Designing a minibinder for a cyanobacterial thioesterase

The binder covers a patch of beta strands and neighbouring loops, where hydrophobic side chains lie among lysines and arginines. This surface belongs to a protein of the 4-hydroxybenzoyl-CoA thioesterase family from Cyanophyceae.

The target sequence: MQASREQKRPLEIELSFPVQTYDIDFAGIVSNIVYIRWLEDLRLALAAPYFPVQKMLENGVAPLLVKTAIEYKQPINIFDKPTGKIWMSKMKSLKWMIDAEIIVAGKVAAIAQQSGCFIALSTRRPVPIPAELSQAYLAQQ

The starting binder, a helical design of 74 residues: AKLTEDEFKLYFELAEEFADDDDDDDDEDENDRRLLGAILIIANILSFLAPDDDGADVYEQFLEYGLKRLAARR

Predicted structure:
């Protein structure tokens, strides 16, 4: 029965995203730009237990987002109660990749992938992923 | 500012990691095209993030290095 039960979702977290009036575009649904803000909230929440923003500043590094791909499957309206799930779907020595789902009433309303690296704030040049994140990823994959 | 040898190697490794996202890596010509695209992406990032007026210089340095490395793979 337990054959490849399901892919692990390393570092997975979930957030609720209450829909605000200012999230709604002229068509009466959540603007596609709002999803980008939700993804940023999710990424910061994913990293926070292992490498929070204060630790990033202390170490002089920051994540750099390089690519975003998002598919909008169903519109979200002001009465919906969306949640977002995010996990680290792939991590190499320099490159990170997250997958995310926006869920409404048990259905996936949007899916996303984002990838990037880390940079040194002083030089603004790529550096390896902080060990705190890579060790946490390896422990959960 | 001039990139060091260690920086060239690290940034090329980053380009390789971005190029390796595809499930079907058997096609050598397609892999070369993806790696070329990744080299250009990394060169642009280095240029965009460069302080002061160093961007064009850093772009050219990494692009030249990356193209030489890509050609050497044959």
């Amino acid at each position: 029965m337990q054959a490849s039960r399901e892919q692990k979702r390393p570092l997975e977290i979930e957030l609720s995203f209450p829909v605000q009036t200012y999230d709604i575009d002229f068509a009466g649904i959540v603007s596609n730009i709002v999803y980008i803000r939700w993804l940023e909230d999710l990424r910061l929440a994913l990293a926070a237990p292992y490498f929070p923003v204060q630790k990033m500043l202390e170490n002089g590094v920051a994540p750099l987002l390089v690519k975003t791909a998002i598919e909008y499957k169903q519109p979200i309206n002001i009465f919906d109660k969306p949640t977002g799930k995010i996990w680290m779907s792939k991590m190499k020595s320099l490159k990170w990749m997250i997958d995310a789902e926006i869920i409404v009433a048990g259905k996936v309303a949007a899916i996303a992938q984002q990838s990037g690296c880390f940079i040194a704030l002083s030089t603004r040049r790529p550096v390896p992923i902080p060990a705190e994140l890579s060790q946490a990823y390896l422990a959960q994959q | 500012a001039k990139l060091t040898e260690d920086e060239f190697k690290l940034y090329f490794e980053l380009a390789e990691e971005f190029a390796d996202d595809d499930d079907d890596d058997d096609d050598e010509d397609e892999n070369d095209r993806r790696l070329l695209g990744a080299i250009l992406i990394i060169a642009n990032i280095l240029s965009f993030l460069a302080p002061d007026d160093d961007g064009a210089d850093v772009y050219e340095q990494f692009l030249e290095y990356g193209l030489k490395r890509l050609a050497a793979r044959r």

All the structures here are computed, and each outcome is a prediction drawn from the modelled interface, with nothing measured. Each round adds mutations to the parent sequence, meaning the best design so far, and is compared with it. Mutated residues always belong to the binder.

1. What does Glu7Gln + Phe18Met + Asp20Trp do to the starting design? Glu7 forms a salt bridge with target Arg125, Phe18 rests on target Val66, Lys95 and Gly116, and Asp20 grazes target Lys90 and Lys92. The variant is predicted to bind much worse and cannot be placed reliably on the target. Losing a charge pair and an aromatic ring may both contribute.

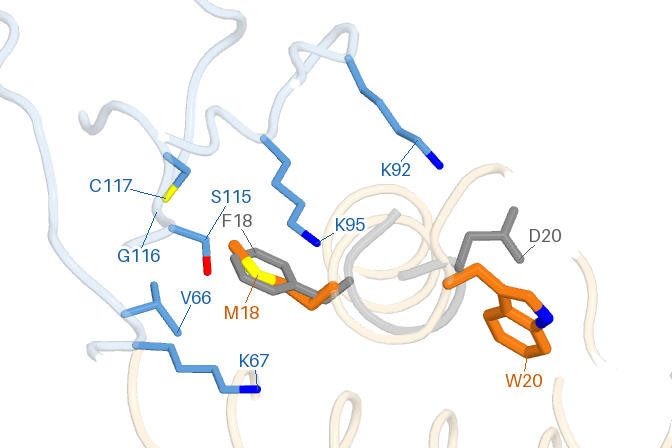
Phe18Met and Asp20Trp near target Val66, Lys92 and Lys95, with old side chains gray, new ones orange and target residues blue. Throughout, dashed lines are the polar contacts of just the one model drawn; some don't hold up in repeat predictions, and the text doesn't count them.

2. How does Leu10Met + Gly37Ser + Ile41Leu fare? Leu10, in the first helix, touches target Leu94 and Pro128. In the second helix, Gly37 has no steady contact and Ile41 just reaches target Val66. This design is predicted to bind better and becomes the parent sequence. Met10 keeps the same partners, Ser37 stays off the target, and Leu41 settles against Val66, suggesting a closer hydrophobic fit.

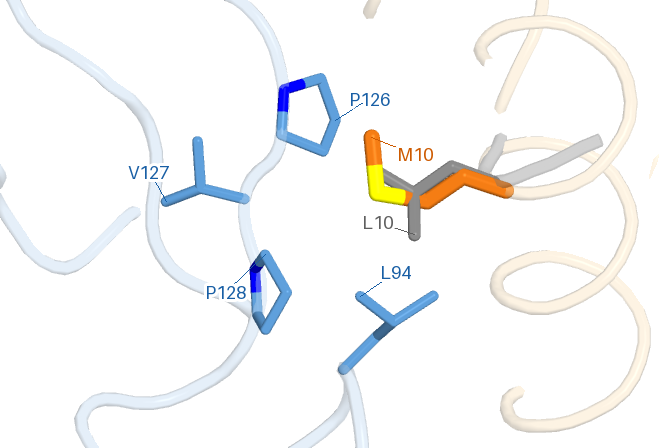
Leu10Met beside target Leu94, Pro126, Val127 and Pro128.

3. What follows from Glu13Gln + Ala19Gly + Asp22Gly? Glu13 hydrogen-bonds to target Ser93 and leans on Leu94, while the other two make no lasting contact. Predicted binding is better, so all three mutations carry forward. Gln13 still touches Leu94, but both it and binder Glu17 lose their hydrogen bonds to the Ser93 side chain. The contacts do not explain the gain.

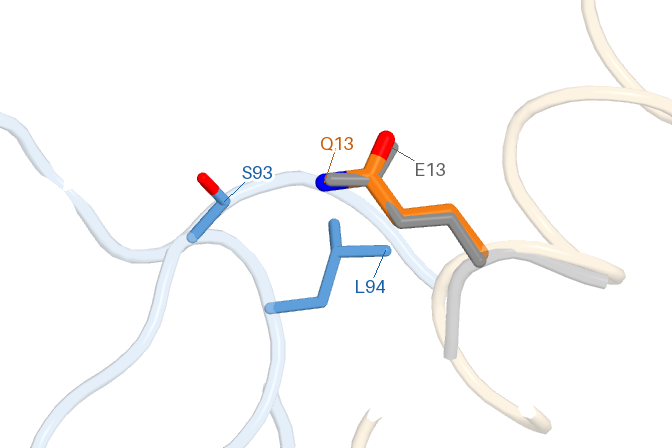
Glu13Gln next to target Ser93 and Leu94.

4. Does Glu17Asp + Phe18Lys + Leu49Phe help or hurt? Glu17 hydrogen-bonds to the backbone of target Ser93, Leu94 and Lys95, Phe18 covers the strands around target Val66, and Leu49 meets target Ile119 and Arg124. The result is predicted to bind much worse, with no dependable placement. One plausible cause is that Lys18 would bring positive charge to a hydrophobic spot flanked by target lysines.

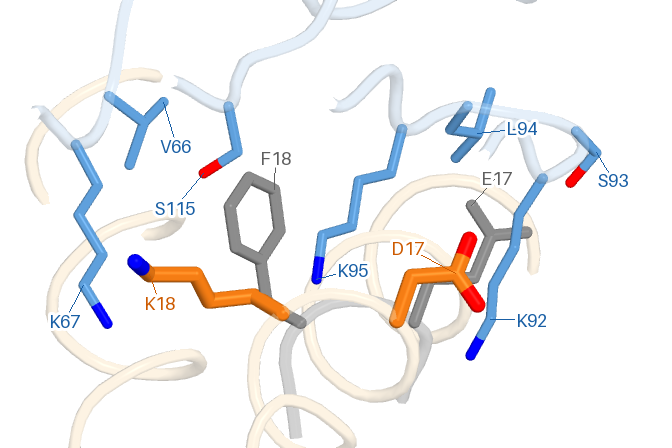
Glu17Asp and Phe18Lys with target Val66, Lys67 and Lys92 through Lys95.

5. What about Met10Tyr + Tyr11Leu + Leu14Ile? Met10 contacts target Leu94, Val127 and Pro128, Tyr11 lies on target Arg125 and Pro126, and Leu14 sits among target Leu94, Lys95, Cys117 and Pro126. Much worse binding is predicted, and the arrangement of the complex is uncertain. The new side chains are still largely hydrophobic, so shape may matter along this face of the helix.

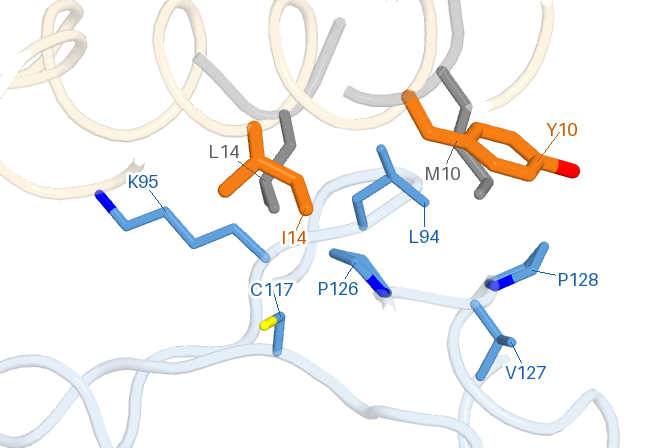
Leu14Ile and Met10Tyr facing target Leu94, Cys117, Pro126 and Pro128.

6. How does the binder respond to Ala1Ser + Gly22Asp + Leu70Phe? Ala1 brushes target Arg125, while Gly22 in a loop and Leu70 in the third helix have no steady target partners. It is predicted to bind about as well as before, and the parent sequence stays. Ser1 brushes Arg125 too and the others remain off the interface, which probably explains the tie.

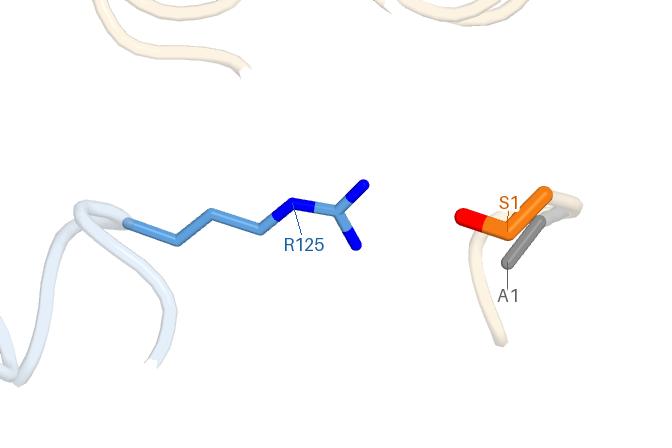
Ala1Ser beside target Arg125.

7. What happens with Leu14Ile + Glu17Asp + Ile45Val? Leu14 fits between target Leu94, Lys95, Cys117 and Pro126, Glu17 holds the target backbone from Ser93 to Lys95, and Ile45 touches target Val66. This combination is predicted to bind much worse, and no convincing complex emerges. Shortening two side chains and moving the branch of a third may loosen the fit, though their effects cannot be separated.

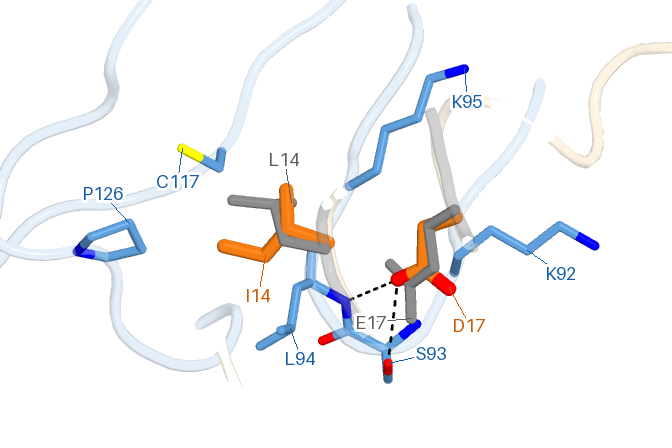
Glu17Asp and Leu14Ile with target Lys92 through Lys95, Cys117 and Pro126.

8. Where does Lys2Pro + Tyr11Ser + Asp54Glu lead? Tyr11 lies against target Arg125 and Pro126, whereas Lys2 and Asp54 make no steady contact. The variant is predicted to bind better and takes over as the parent sequence. Ser11 only skims Pro126, and Glu54 stays clear. Yet Arg125 now makes backbone hydrogen bonds with binder Ala1 and Pro2 and packs against binder Glu7, while binder Met10 reaches Pro126. Removing the bulky ring, stiffening the chain with proline or dropping a positive charge may let the binder's N-terminus close around the arginine.

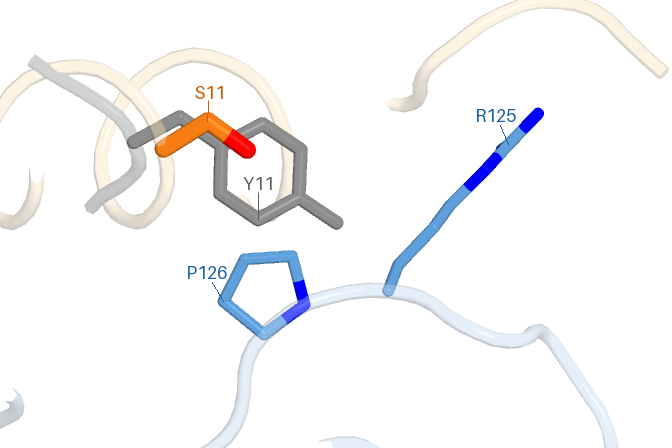
Tyr11Ser next to target Arg125 and Pro126.

9. What is the effect of Leu3Asp + Glu7Arg + Glu17Asp? Leu3 and Glu7 both touch target Arg125, Glu7 with a salt bridge, and Glu17 bonds to the target backbone around Leu94. The design is predicted to bind much worse. Asp17 keeps those backbone bonds, but Asp3 leaves the target, and binder Ala1 and Pro2 lose their bonds to Arg125. Arg7 gains a backbone hydrogen bond with Arg125 while setting like charges side by side. The damage probably centres on this arginine.

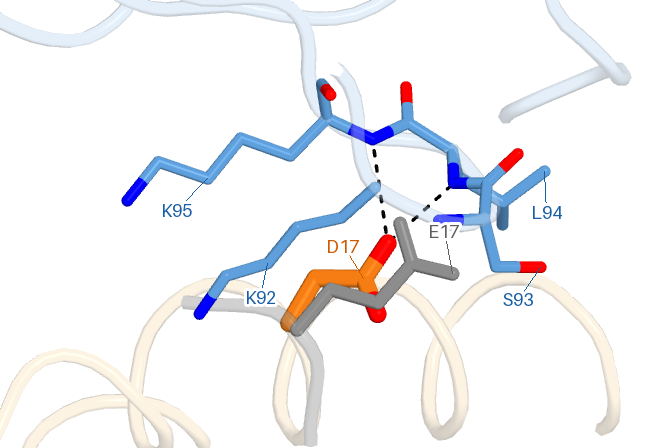
Glu17Asp with target Lys92, Ser93, Leu94 and Lys95.

10. How does Leu3Ile + Leu14Phe + Leu41Phe compare? Leu3 touches target Arg125, Leu14 occupies the site beside target Leu94 and Cys117, and Leu41 rests on target Val66. Predicted binding is much worse, and the binder finds no clear position. The larger rings may crowd spaces that leucine already fills.

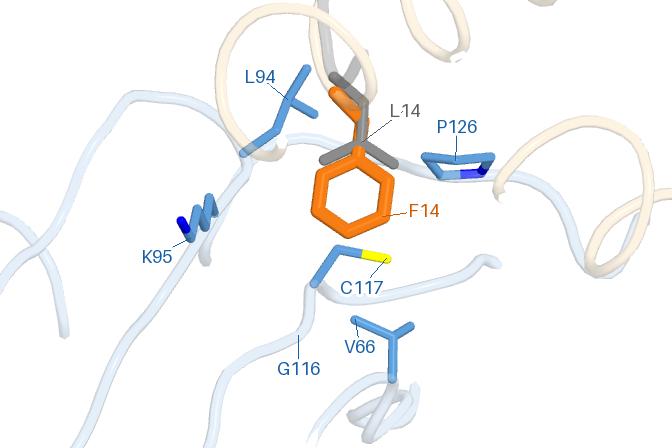
Leu14Phe among target Val66, Leu94, Lys95, Cys117 and Pro126.

11. What comes of Ala1Glu + Met10Trp + Glu17His? Ala1 has a backbone hydrogen bond with target Arg125, Met10 spans target Leu94 and Pro126 through Pro128, and Glu17 bonds to the target backbone from Ser93 to Lys95. This variant is predicted to bind worse. Glu1 keeps its bond and binder Leu46 gains contact with Arg125, but Trp10 loses Pro126, and His17 lies against the loop without the backbone bonds. A carboxylate is a good acceptor for backbone NH groups, so its removal is a likely cost.

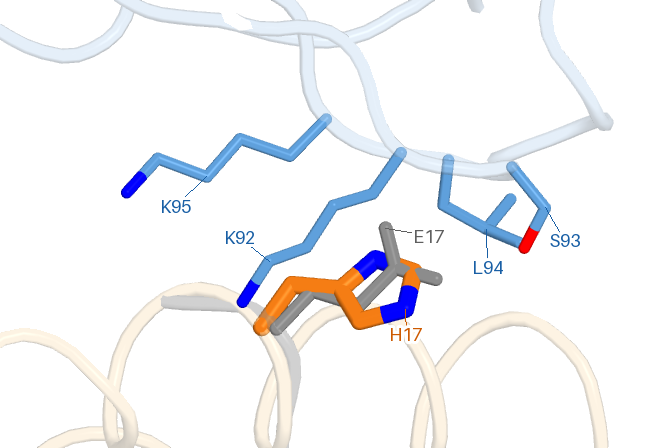
Glu17His beside target Lys92 through Lys95.

12. Which way does Gln13Met + Phe18Glu + Leu49Trp go? Gln13 touches target Leu94, Phe18 covers target Val66, Lys67, Lys95, Ser115 and Gly116, and Leu49 meets target Ile119 and Arg124. It is predicted to bind much worse. Met13 stays on Leu94, Trp49 trades Ile119 for target Leu64, and binder Met10 loses target Val127. Glu18 forms salt bridges with Lys67 and Lys95 but gives up the ring's packing, which suggests that charge pairs are a poor substitute for covering this patch.

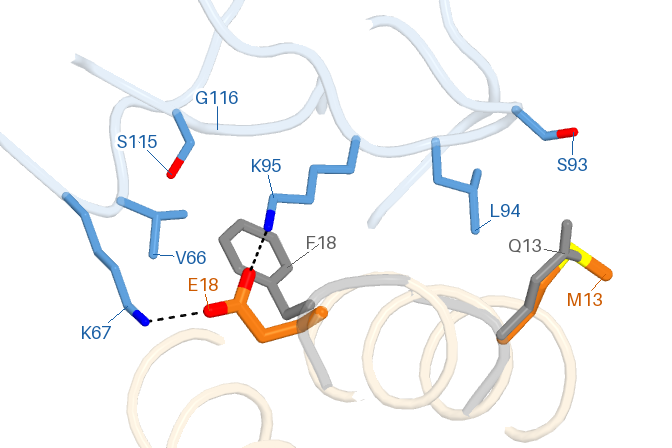
Phe18Glu and Gln13Met with target Val66, Lys67, Leu94 and Lys95.

13. What does Phe18Trp + Ile42Val + Glu60Arg bring? Of the three original residues, only Phe18 steadily touches the target, on the patch around Val66 and Gly116. The prediction is for much worse binding, without a trustworthy bound structure. Tryptophan may be too large for the site, although the other mutations could disturb the binder's own fold.

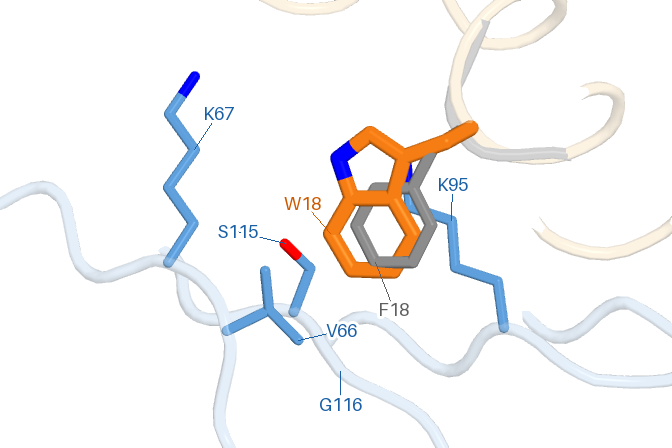
Phe18Trp over target Val66, Lys67, Lys95, Ser115 and Gly116.

14. How does Ala1Ser + Phe18Met + Asp57Ala turn out? Ala1 bonds with target Arg125, Phe18 lies across the target strands, and Asp57 has no steady contact. The design is predicted to bind worse. Ser1 preserves the backbone bond and Ala57 remains off the target. Met18 keeps target Val66, Lys95 and Gly116 but misses Lys67 and Ser115, so a slimmer hydrophobic side chain seems to replace the ring only in part.

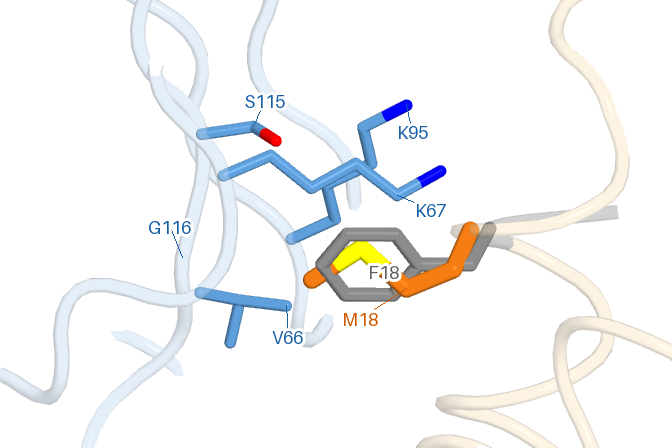
Phe18Met with target Val66, Lys67, Lys95, Ser115 and Gly116.

15. What changes with Ala1Phe + Pro2Ile + Phe18Leu? Ala1 and Pro2 make backbone hydrogen bonds with target Arg125, and Phe18 covers the patch around target Val66. Binding is predicted to be much worse. The N-terminal bonds disappear, Leu18 touches only target Lys95, and binder Leu14 loses that same lysine. The interface probably weakens at both ends of the first helix.

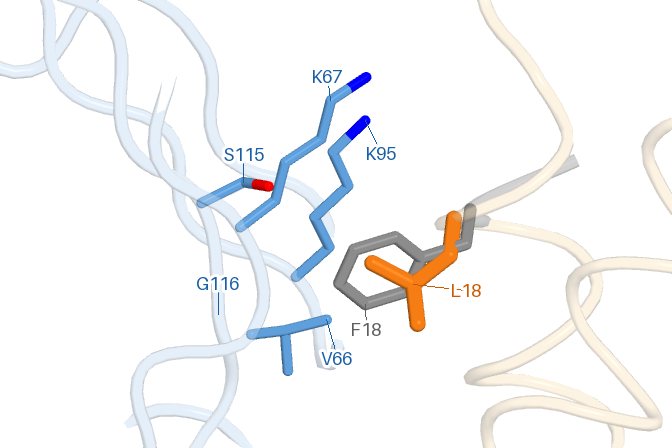
Phe18Leu near target Val66, Lys67, Lys95, Ser115 and Gly116.

16. Does Leu3Trp + Leu14Met + Phe18Gln suit this surface? Leu3 rests on target Arg125, Leu14 sits beside target Leu94 and Cys117, and Phe18 covers the adjacent strands. The variant is predicted to bind much worse, and its position on the target is unresolved. Polar glutamine plausibly fits the ring's site poorly, but any of the three mutations could contribute.

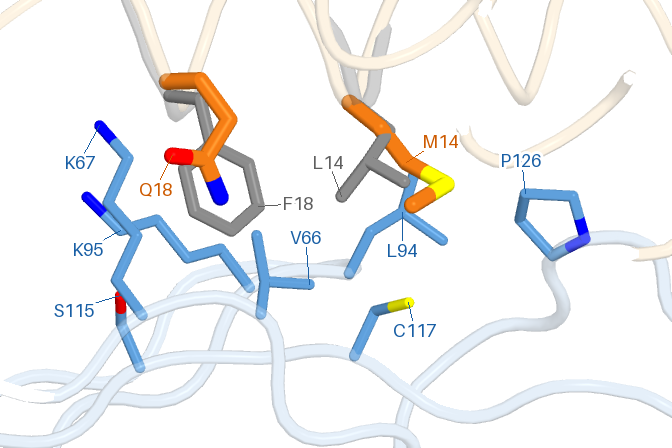
Phe18Gln and Leu14Met, laid onto the pose of the parent sequence, with target Val66, Leu94, Lys95, Cys117 and Pro126.

The best design overall comes from round 8 and is predicted to bind much better than the start, with a confidently modelled interface. It carries Lys2Pro + Leu10Met + Tyr11Ser + Glu13Gln + Ala19Gly + Asp22Gly + Gly37Ser + Ile41Leu + Asp54Glu.

Its sequence: APLTEDEFKMSFQLAEEFGDDGDDDDDEDENDRRLLSAILLIANILSFLAPDDEGADVYEQFLEYGLKRLAARR

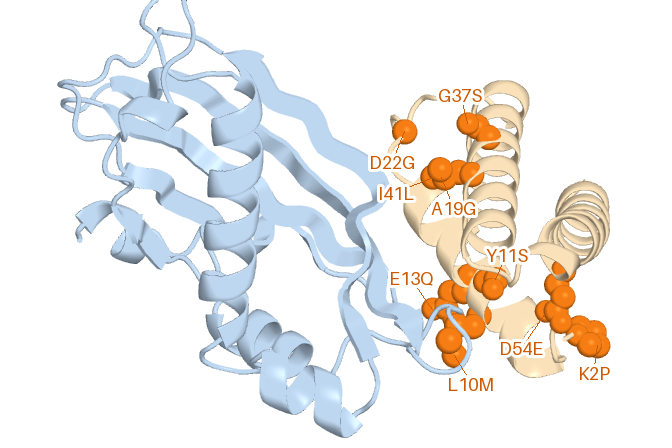
The whole final complex, with the target pale blue, the binder pale orange and side chains that differ from the start as orange spheres.

Because mutations always come in groups, the preferences at single positions are inferences. The predictions favor a first helix that presents Met10 and Leu14 to the hydrophobic surface around target Leu94 and Pro126, a carboxylate at Glu17 to the target backbone from Ser93 to Lys95, and the ring of Phe18 to the strands around target Val66. Aliphatic Leu41, Ile45, Leu46 and Leu49 extend this packing from the binder's second helix. At the rim, binder Glu7, Asp20 and Asp21 pair with target Arg125, Lys92 and Lys95 respectively, and Pro2 together with a small residue at position 11 appears to help the N-terminus hold Arg125.

The predictions disfavor positive charge beside target Arg125, loss of the backbone bonds made by binder position 17, and reshaping of binder Leu14 or Phe18, since every variant that alters either of those two is predicted to bind worse. Although this surface is rich in positive charge, the predictions favor acidic residues around the edge and closely fitting hydrophobic ones in the centre.